# Design review: an antibody Fv against a Leptospira PF06938 family protein

The target, a PF06938 family protein from Leptospira (possibly a single domain of it): MARRLDSEIKVLSNGDWIFRGTKIEQRDVLSYFRKNLKEAPDGVYIDNQYGDLSENGYVHLEGYPVNLIRVSEIAGNLTFLTDGGDELSLSELELSTDRDGILIAKKKGNRLLKFKIARNVSAELSKYIEETETGHLLRTTTEKRELKETSEGPEVQLPDEFRNES

The starting Fv, with each chain numbered sequentially: VH: QVQLVQSGAEVKKPGASVKVSCKASGYQFDLFAMNWVRQAPRQGLEWMGMIILYSDTIRYAQKFKDRVTMTRDTSTSTVYMELSSLRSEDTAVYYCARNAPVNGSIIPGAYWGQGTLVTVSS VL: DIVMTQTPLSLSVTPGQPASISCRSSESLLNKKGNISLYWYLHKPGQPPQLLIYLASNRASGVPDRFSGSGSGTDFTLKISRVEAEDVGVYYCMQYVRSPPTFGGGTKVEIK

Predicted structure:
């Protein structure tokens, strides 16, 4: 059975990943961690597996941990690439803007784990965005959906049992 | 570049213990598991156990669980494998082998130490 | 424990000729993430083992494309399209779909 721990990893507002005071710089390590982030009701954790063993660690988020860095259209469907190497279809995502007007996404059903849409991707998406009387609409040949403005941000705290200072 | 440097060869008598060290260089030391694998003369590779440096999780192969102890010293980036109650059949080259991510997957034995020959003379 | 069976135990190969090594597992190696947790290592004389193939079919960094891995379920193959002198050593398959990780018995490849 997997036990959830404190990973001792913090993602800073500038997007840097810090482990025990040291910036993680290897792209393969960051890509692996980004690919294996999961959401629980009480936080966001890395699902780190070794065969049938699991070692899950909560992360402290002050910034967005995953970025959508590329978008492509295939047969009218938008597909996004994360900097964890995942491909996600538009149909899997809820898109909105955060409190600073940055485009963000989260998987349908998620509340905590949010993806930042990189500036270049936001620029490419602008050709699918229409203004309406009530806000903005994203329209492709196969989909139409509202873009909601929110007061949301990237922050996710560690569960209470791992917080011992403020 | 990740490198794993092991302690030197050892000669031991039956019934003694041996403690082999494996020093990792690289800032990934505490993030991924370290394995110990041995090879006796004219034998194949045999997994002995694993220490997950991040969480203090340790798993021993059943064959060795009563005789092996794996420990770590994070301040020196070093892991240790101690095998007690040595027998002549414990004569082998002992390797540390580190897991690492490659293309979004954790790969067992991505990097290997140079090996440590332990000879148990009867 | 998952038993890994390699055949043949040894190969003597004329340089430039192909070689094929079989690995059979006692259980499926497909993990819950949909990957085949099967690995190939080469143990050259005087060197530590080195990773050749991960997840059944992917070449590790720096491994020549004359090496290829294939297979599914319980049957796996490592192929060397043209054996060279530097390929001499003992080849091991290994599973890590579940603990403990287990190795095949090895296949010794020699140049004739």
């Amino acid at each position: 059975m997997a036990r959830r721990l404190d990973s001792e990893i913090k993602v800073l507002s500038n997007g840097d990943w810090i482990f025990r005071g040291t910036k993680i710089e290897q792209r393969d390590v960051l890509s692996y961690f980004r690919k294996n982030l999961k959401e629980a009701p009480d936080g966001v954790y890395i699902d780190n597996q070794y065969g049938d063993l699991s070692e899950n660690g909560y992360v402290h988020l002050e910034g967005y941990p995953v970025n959508l860095i590329r978008v492509s259209e295939i047969a009218g469907n938008l597909t996004f690439l994360t900097d964890g190497g995942d491909e996600l279809s538009l149909s899997e995502l809820e898109l909105s803007t955060d409190r600073d007007g940055i485009l963000i996404a989260k998987k349908k059903g998620n509340r905590l784990l949010k993806f930042k849409i990189a500036r270049n991707v936001s620029a490419e998406l602008s050709k699918y965005i229409e203004e309406t009387e009530t806000g903005h609409l994203l329209r492709t040949t196969t989909e139409k959906r509202e873009l909601k403005e929110t007061s949301e941000g990237p922050e996710v705290q560690l569960p209470d049992e791992f917080r011992n200072e403020s | 570049q990740v490198q794993l440097v092991q302690s030197g060869a050892e000669v031991k008598k039956p019934g003694a213990s041996v403690k082999v060290s494996c020093k990792a260089s690289g800032y990934q030391f505490d993030l991924f598991a370290m394995n110990w694998v041995r090879q006796a003369p004219r034998q194949g590779l045999e997994w002995m156990g694993m220490i997950i440096l991040y969480s203090d999780t340790i798993r021993y192969a059943q064959k060795f669980k009563d005789r092996v102890t794996m420990t770590r010293d994070t301040s020196t980036s070093t892991v240790y494998m101690e095998l007690s109650s040595l027998r002549s059949e414990d004569t082998a080259v002992y390797y540390c082998a580190r897991n690492a991510p490659v293309n979004g997957s954790i790969i067992p034995g991505a990097y290997w130490g140079q090996g440590t020959l332990v000879t148990v003379s009867s | 424990d998952i038993v890994m069976t390699q055949t043949p135990l040894s190969l003597s190969v004329t340089p430039g000729q192909p070689a094929s090594i079989s690995c059979r597992s006692s259980e499926s190696l497909l993990n819950k993430k949909g990957n085949i947790s099967l690995y190939w290592y080469l143990h050259k004389p005087g060197q530590p083992p080195q990773l050749l193939i991960y997840l059944a079919s992917n070449r590790a960094s720096g491994v020549p494309d004359r090496f290829s891995g294939s297979g599914s379920g319980t049957d796996f193959t490592l192929k060397i399209s043209r054996v060279e002198a530097e390929d001499v050593g003992v080849y091991y398959c290994m599973q890590y779909v579940r603990s403990p990780p287990t190795f095949g018995g090895g296949t010794k490849v020699e140049i004739k």

Every structure and outcome here came from computational prediction, and none was measured.

## 1. Heavy-chain D30E + Y54F

Heavy-chain D30 in CDR-H1 lay against target F19 and formed a salt bridge with R20, while heavy-chain Y54 in CDR-H2 touched target S7. The mutant far outperformed the start in silico and became the running best. E30 kept the salt bridge, and F54 settled against target I9, F19 and F33, its backbone hydrogen-bonding to R20. Losing the hydroxyl plausibly let the ring enter this nonpolar patch, though neither swap was tested alone.

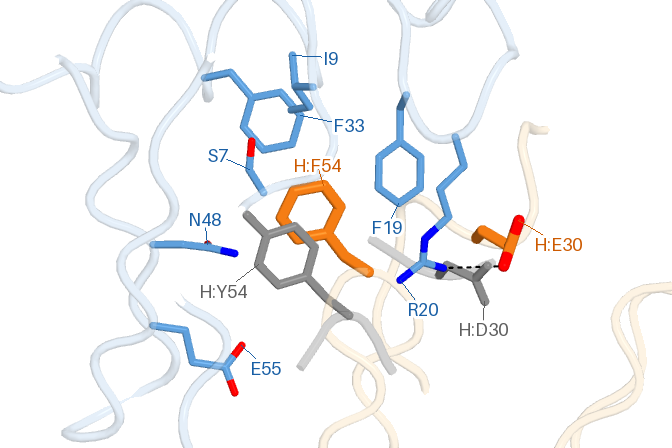
Heavy-chain D30E + Y54F, with old side chains in gray, new ones in orange, and target residues including S7, I9, F19, R20 and F33 in blue. In every panel, a dashed line is a polar contact in that particular model; the text follows the consensus of the predictions, so the two can differ.

## 2. Heavy-chain Q28M + F54G

In CDR-H1, heavy-chain Q28 hydrogen-bonded to the backbone of target K23, E25 and Q26, while heavy-chain F54 occupied the nonpolar patch. This pair scored far below the running best. M28 only grazed target Q26 and V29, and G54 made little contact. Methionine lacks the amide and glycine lacks the ring, so either loss could have been responsible.

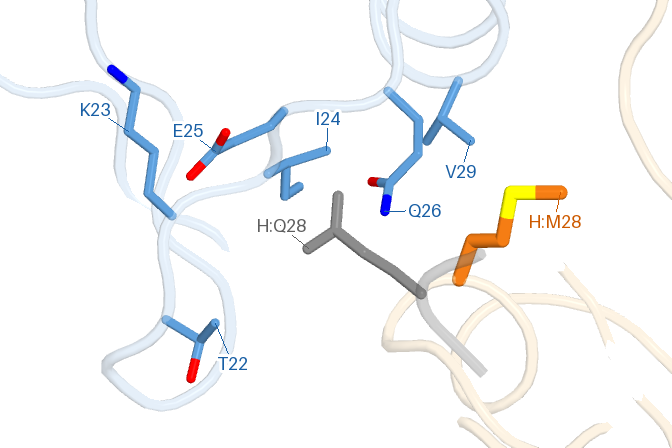
Heavy-chain Q28M beside target K23, I24, E25, Q26 and V29.

## 3. Heavy-chain Y27T + Q28R

Heavy-chain Y27 only brushed target Q26, while heavy-chain Q28 gripped the backbone of the same loop. Together the swaps were predicted to weaken binding greatly. R28 rested on target T22 without those hydrogen bonds, and heavy-chain E30 lost its salt bridge. Arginine was probably too long to reproduce the glutamine's geometry, although Y27T may have contributed.

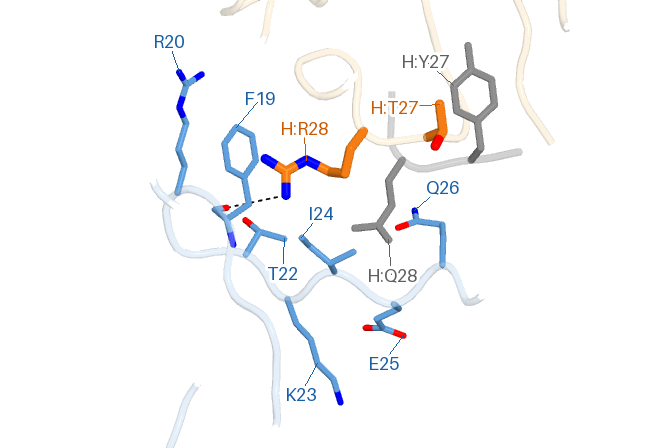
Heavy-chain Y27T + Q28R with target R20 and the T22 to Q26 stretch.

## 4. Heavy-chain F32T + light-chain R98N

Heavy-chain F32 in CDR-H1 covered target Q26 and V29, and light-chain R98 in CDR-L3 leaned on target D52. The mutant underperformed the running best in silico. T32 held no consistent contact, and N98 scarcely reached D52. Both shorter side chains gave up packing, and removing a positive charge beside an aspartate may have added to the cost.

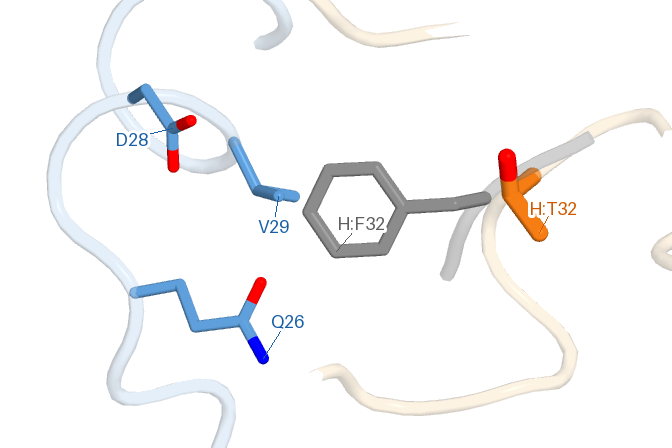
Heavy-chain F32T near target Q26, D28 and V29.

## 5. Heavy-chain S55D

Heavy-chain S55 in CDR-H2 formed a hydrogen bond with target E55. The swap was predicted to be highly damaging. D55 still touched that glutamate, but two neighboring carboxylates had replaced a hydrogen-bonded pair, making repulsion the likely cause.

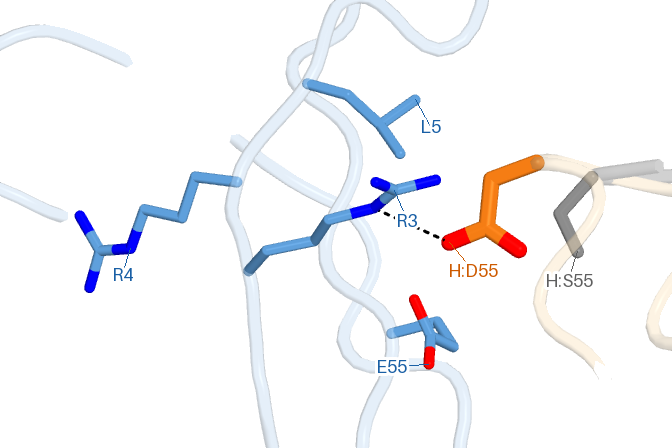
Heavy-chain S55D with target R3, L5 and E55.

## 6. Heavy-chain L31R + I52L

Heavy-chain L31 in CDR-H1 nestled among target F19, I24 and V29, and heavy-chain I52 in CDR-H2 touched target Y50. The mutant scored far below the running best. It could not be placed reliably on the target, so its contacts offered no explanation. One possibility was the cost of burying a charged arginine among nonpolar residues.

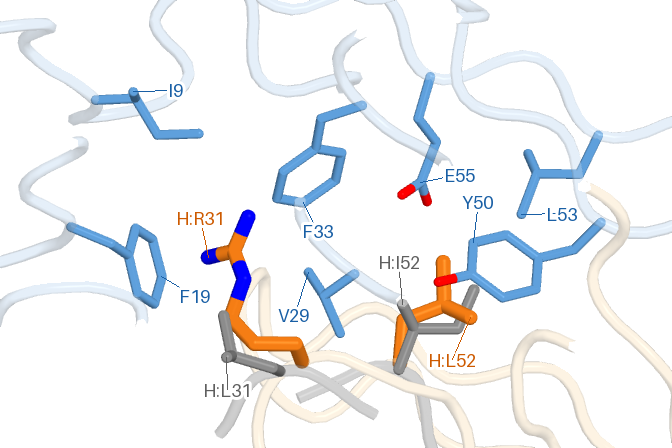
Heavy-chain L31R + I52L, laid onto the earlier design's pose, with target F19, V29, F33 and Y50.

## 7. Heavy-chain Q28Y + I52W

Aromatics replaced heavy-chain Q28, which bonded to the target's K23 to Q26 loop, and heavy-chain I52, which met target Y50. Binding was predicted to weaken. Y28 touched target F19, T22 and I24 but kept only the backbone bond to K23. W52 spread over target N48, Y50 and L53 through E55, while heavy-chain L31 left target I24 and V29. The added surface apparently did not repay the disturbance to CDR-H1.

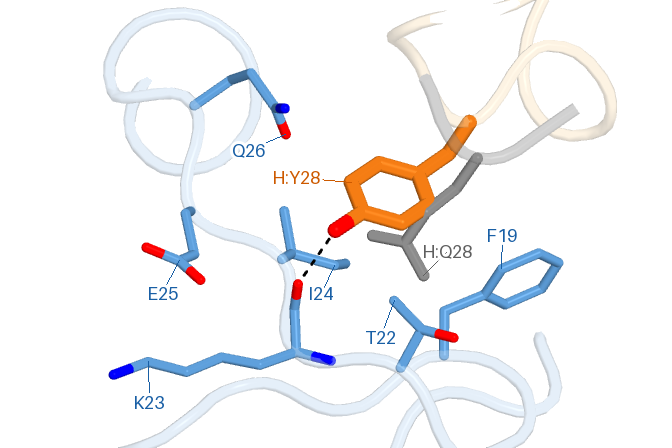
Heavy-chain Q28Y, with the old binder laid onto the new pose, near target F19, T22, K23 and I24.

## 8. Heavy-chain S55E + light-chain K33T

Heavy-chain S55 hydrogen-bonded to target E55, as light-chain K33 in CDR-L1 did to target N36. This mutant scored below the running best. The pose shifted, and the new glutamate formed a salt bridge with target R3 and touched L5. Light-chain T33 had no stable partner, and heavy-chain Q28 lost its bonds to target K23 and E25. Those losses probably outweighed the new ion pair.

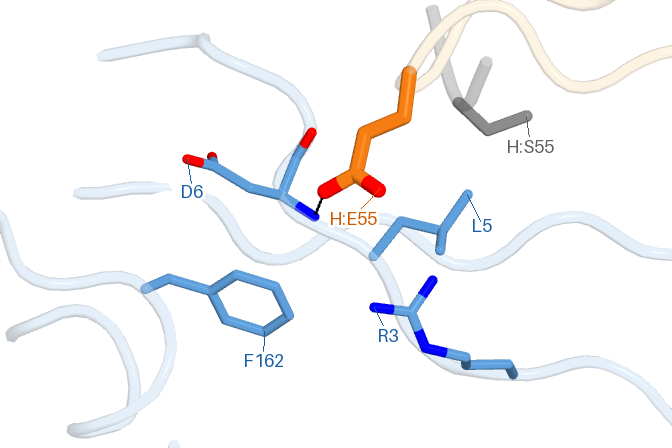
Heavy-chain S55E, with the old binder laid onto the new pose, near target R3, L5 and D6.

## 9. Heavy-chain Y27Q

Heavy-chain Y27 made only glancing contact with target Q26. Its replacement underperformed in silico. Q27 just reached target T22, while its heavy-chain neighbors Q28, L31 and F32 lost contacts with target E25, V29 and Q26, respectively. The tyrosine may have helped shape CDR-H1, which would also fit the result of the mutant containing Y27T.

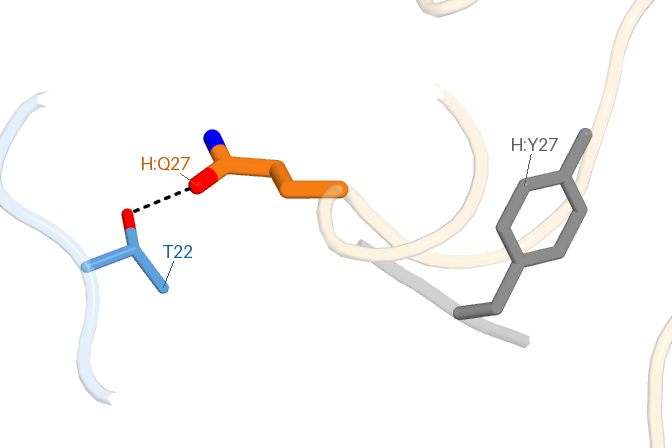
Heavy-chain Y27Q, with the old binder laid onto the new pose, beside target T22.

## 10. Heavy-chain L31M + light-chain R98K

Heavy-chain L31 sat against target F19, I24 and V29, and light-chain R98 against target D52. The pair was predicted to be advantageous and joined the running best. Both new residues kept the same partners. Heavy-chain E30 gained contact with target F19, while heavy-chain F54 lost its backbone bond to target R20. Flexible methionine may have fitted the patch more comfortably, but the contacts neither clearly explained the gain nor singled out either swap.

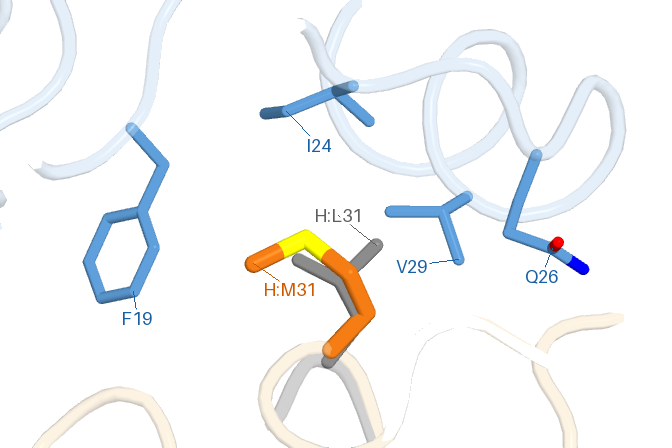
Heavy-chain L31M among target F19, I24, Q26 and V29.

## 11. Heavy-chain F32P + light-chain K98E

Heavy-chain F32 rested on target Q26 and V29, and light-chain K98 adjoined target D52. The mutant fell far below the running best in silico. P32 touched target Y50 instead, and the CDR-H1 contacts rearranged, with heavy-chain F29 meeting target F19, I24 and V29. Light-chain E98 put a negative charge next to target D52. Proline's backbone constraint and charge repulsion were both plausible causes.

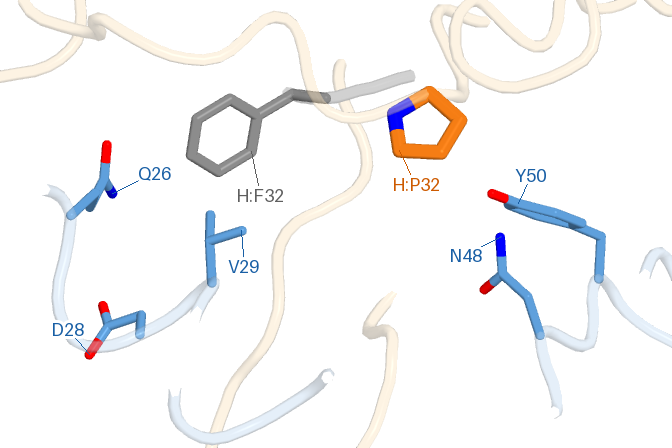
Heavy-chain F32P with target Q26, V29 and Y50.

## 12. Heavy-chain F54W

In the running best, heavy-chain F54 contacted target F19 and F33. Tryptophan was predicted to weaken binding sharply. W54 reached target S7, F19, I46 and N48 and hydrogen-bonded with S7 and R20, yet heavy-chain Q28 lost its bonds to target E25 and Q26. The larger ring seemingly won local contacts by nudging CDR-H1 away from that loop.

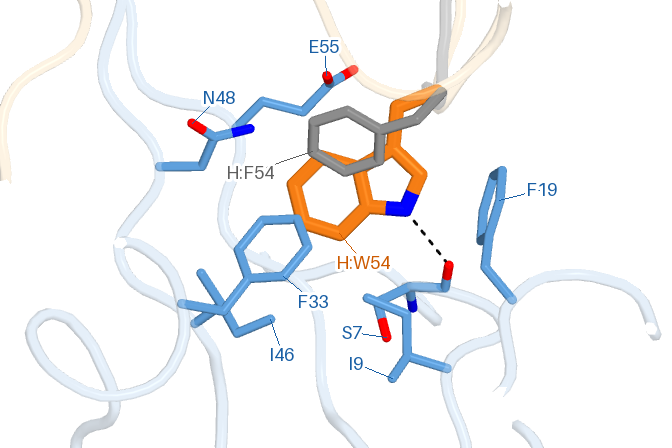
Heavy-chain F54W amid target S7, F19, F33, I46 and N48.

## 13. Heavy-chain S55R

Arginine replaced heavy-chain S55, the hydrogen-bond partner of target E55. The result scored below the running best. R55 lay along target L5 and E55 with neither a hydrogen bond nor a salt bridge, despite its complementary charge. Taken with the acidic swaps, this suggested that the site suited a small, neutral hydrogen-bond donor.

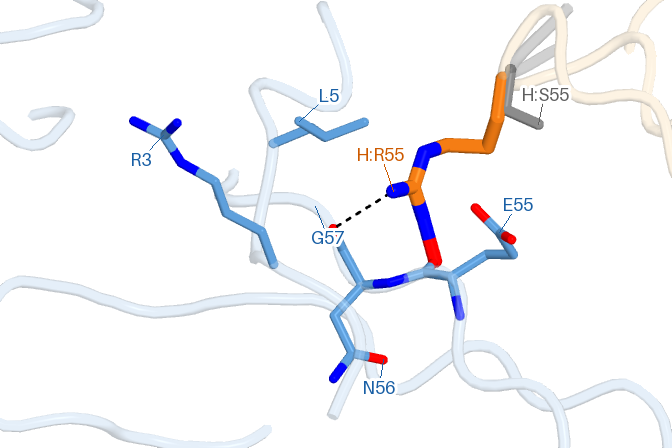
Heavy-chain S55R beside target R3, L5 and E55.

## 14. Heavy-chain P101Y

Heavy-chain P101 in CDR-H3 touched D28, V29 and Y32 on a target helix. The mutant outperformed the running best in silico and replaced it. Y101 retained target V29 and Y32. Elsewhere, heavy-chain M31 gained target F33 and heavy-chain T57 bonded to target R3, although heavy-chain D56 approached the like-charged target E8. Since the tyrosine found no new partner, the benefit may have come from adjustments across the interface.

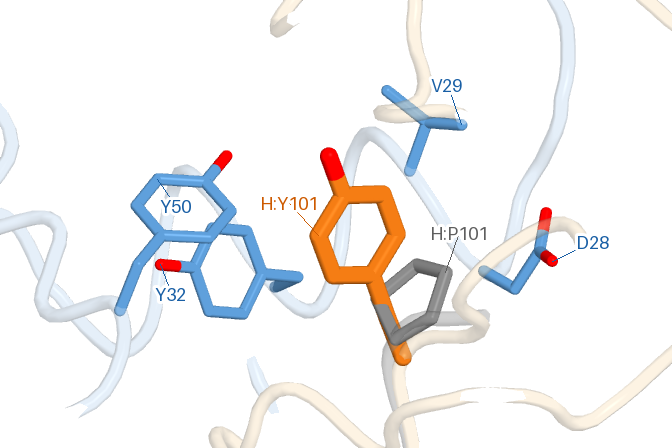
Heavy-chain P101Y with target D28, V29, Y32 and Y50.

## 15. Heavy-chain E30W + I106Y

Heavy-chain E30 touched target F19 and paired with R20, while heavy-chain I106 in CDR-H3 contacted target Y32 and Y50. The combination was predicted to be damaging. W30 kept F19 but could not form the salt bridge, and Y106 kept only Y50. New hydrogen bonds to target Y50 from heavy-chain Y101 and light-chain Y96 apparently failed to compensate.

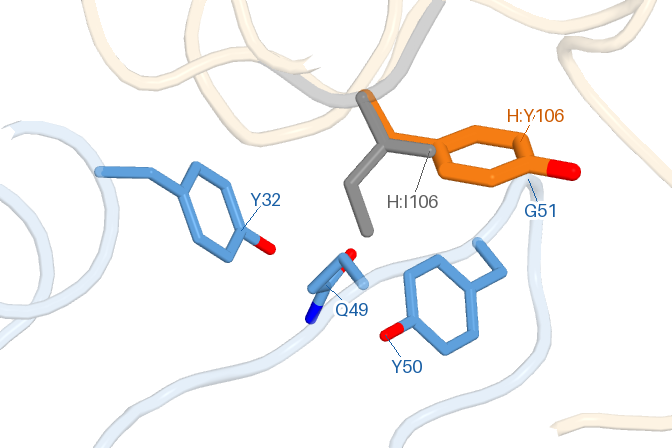
Heavy-chain I106Y near target Y32, Q49, Y50 and G51.

## 16. Heavy-chain F32T + F54V

Heavy-chain F32 lay on target Q26 and V29, and heavy-chain F54 now met target F19 and N48. This mutant scored far below the running best. T32 again lacked a lasting contact, and V54 reached only F19. Removing both rings probably left too little packing, though their separate shares remained unknown.

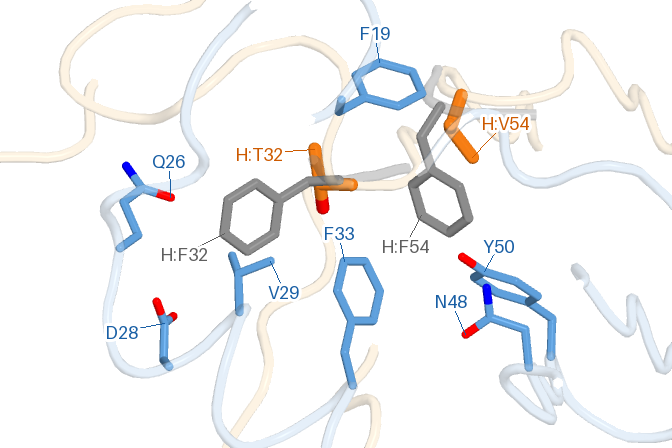
Heavy-chain F32T + F54V with target F19, Q26, V29 and N48.

## The final design and what the predictions favored

The best design was mutant 14, carrying heavy-chain D30E + L31M + Y54F + P101Y and light-chain R98K. It scored far above the start, with a confidently predicted interface.

Its sequence: VH: QVQLVQSGAEVKKPGASVKVSCKASGYQFEMFAMNWVRQAPRQGLEWMGMIILFSDTIRYAQKFKDRVTMTRDTSTSTVYMELSSLRSEDTAVYYCARNAYVNGSIIPGAYWGQGTLVTVSS VL: DIVMTQTPLSLSVTPGQPASISCRSSESLLNKKGNISLYWYLHKPGQPPQLLIYLASNRASGVPDRFSGSGSGTDFTLKISRVEAEDVGVYYCMQYVKSPPTFGGGTKVEIK

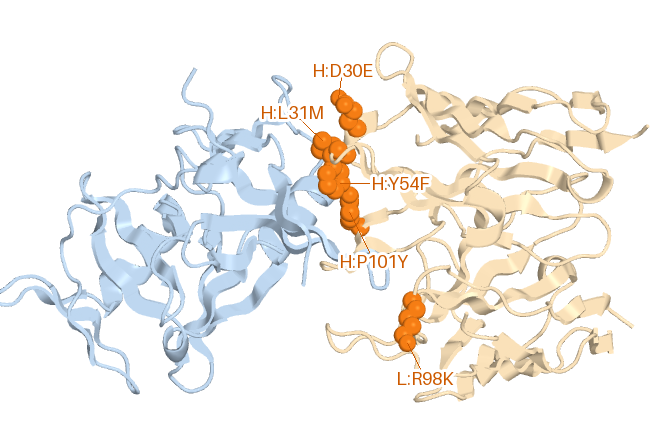
The whole final complex, with the target in pale blue, the binder in pale orange, and side chains that differ from the start as orange spheres.

The predictions favored well-fitted nonpolar cover for target F19, I24, V29 and F33, supplied by heavy-chain methionine at 31 and phenylalanines at 32 and 54. Tyrosine was preferred to proline at heavy-chain 101, against the target helix, and heavy-chain Y27 was worth keeping despite its slight contact.

Around that core, they favored heavy-chain glutamine at 28 for the target's K23 to Q26 backbone, an acid at heavy-chain 30 for target R20, and serine at heavy-chain 55 for target E55. The best design also kept light-chain K33 bonded to target N36 and a positive residue at light-chain 98 beside target D52. Single swaps supported the preferences at heavy-chain 27, 54, 55 and 101, while the rest relied on paired swaps and were less certain.

The predictions disfavored acids facing target E55 or D52, charge in the nonpolar patch, a much larger or smaller residue at heavy-chain 54, and bulk that gained contacts at the expense of heavy-chain Q28's hydrogen bonds.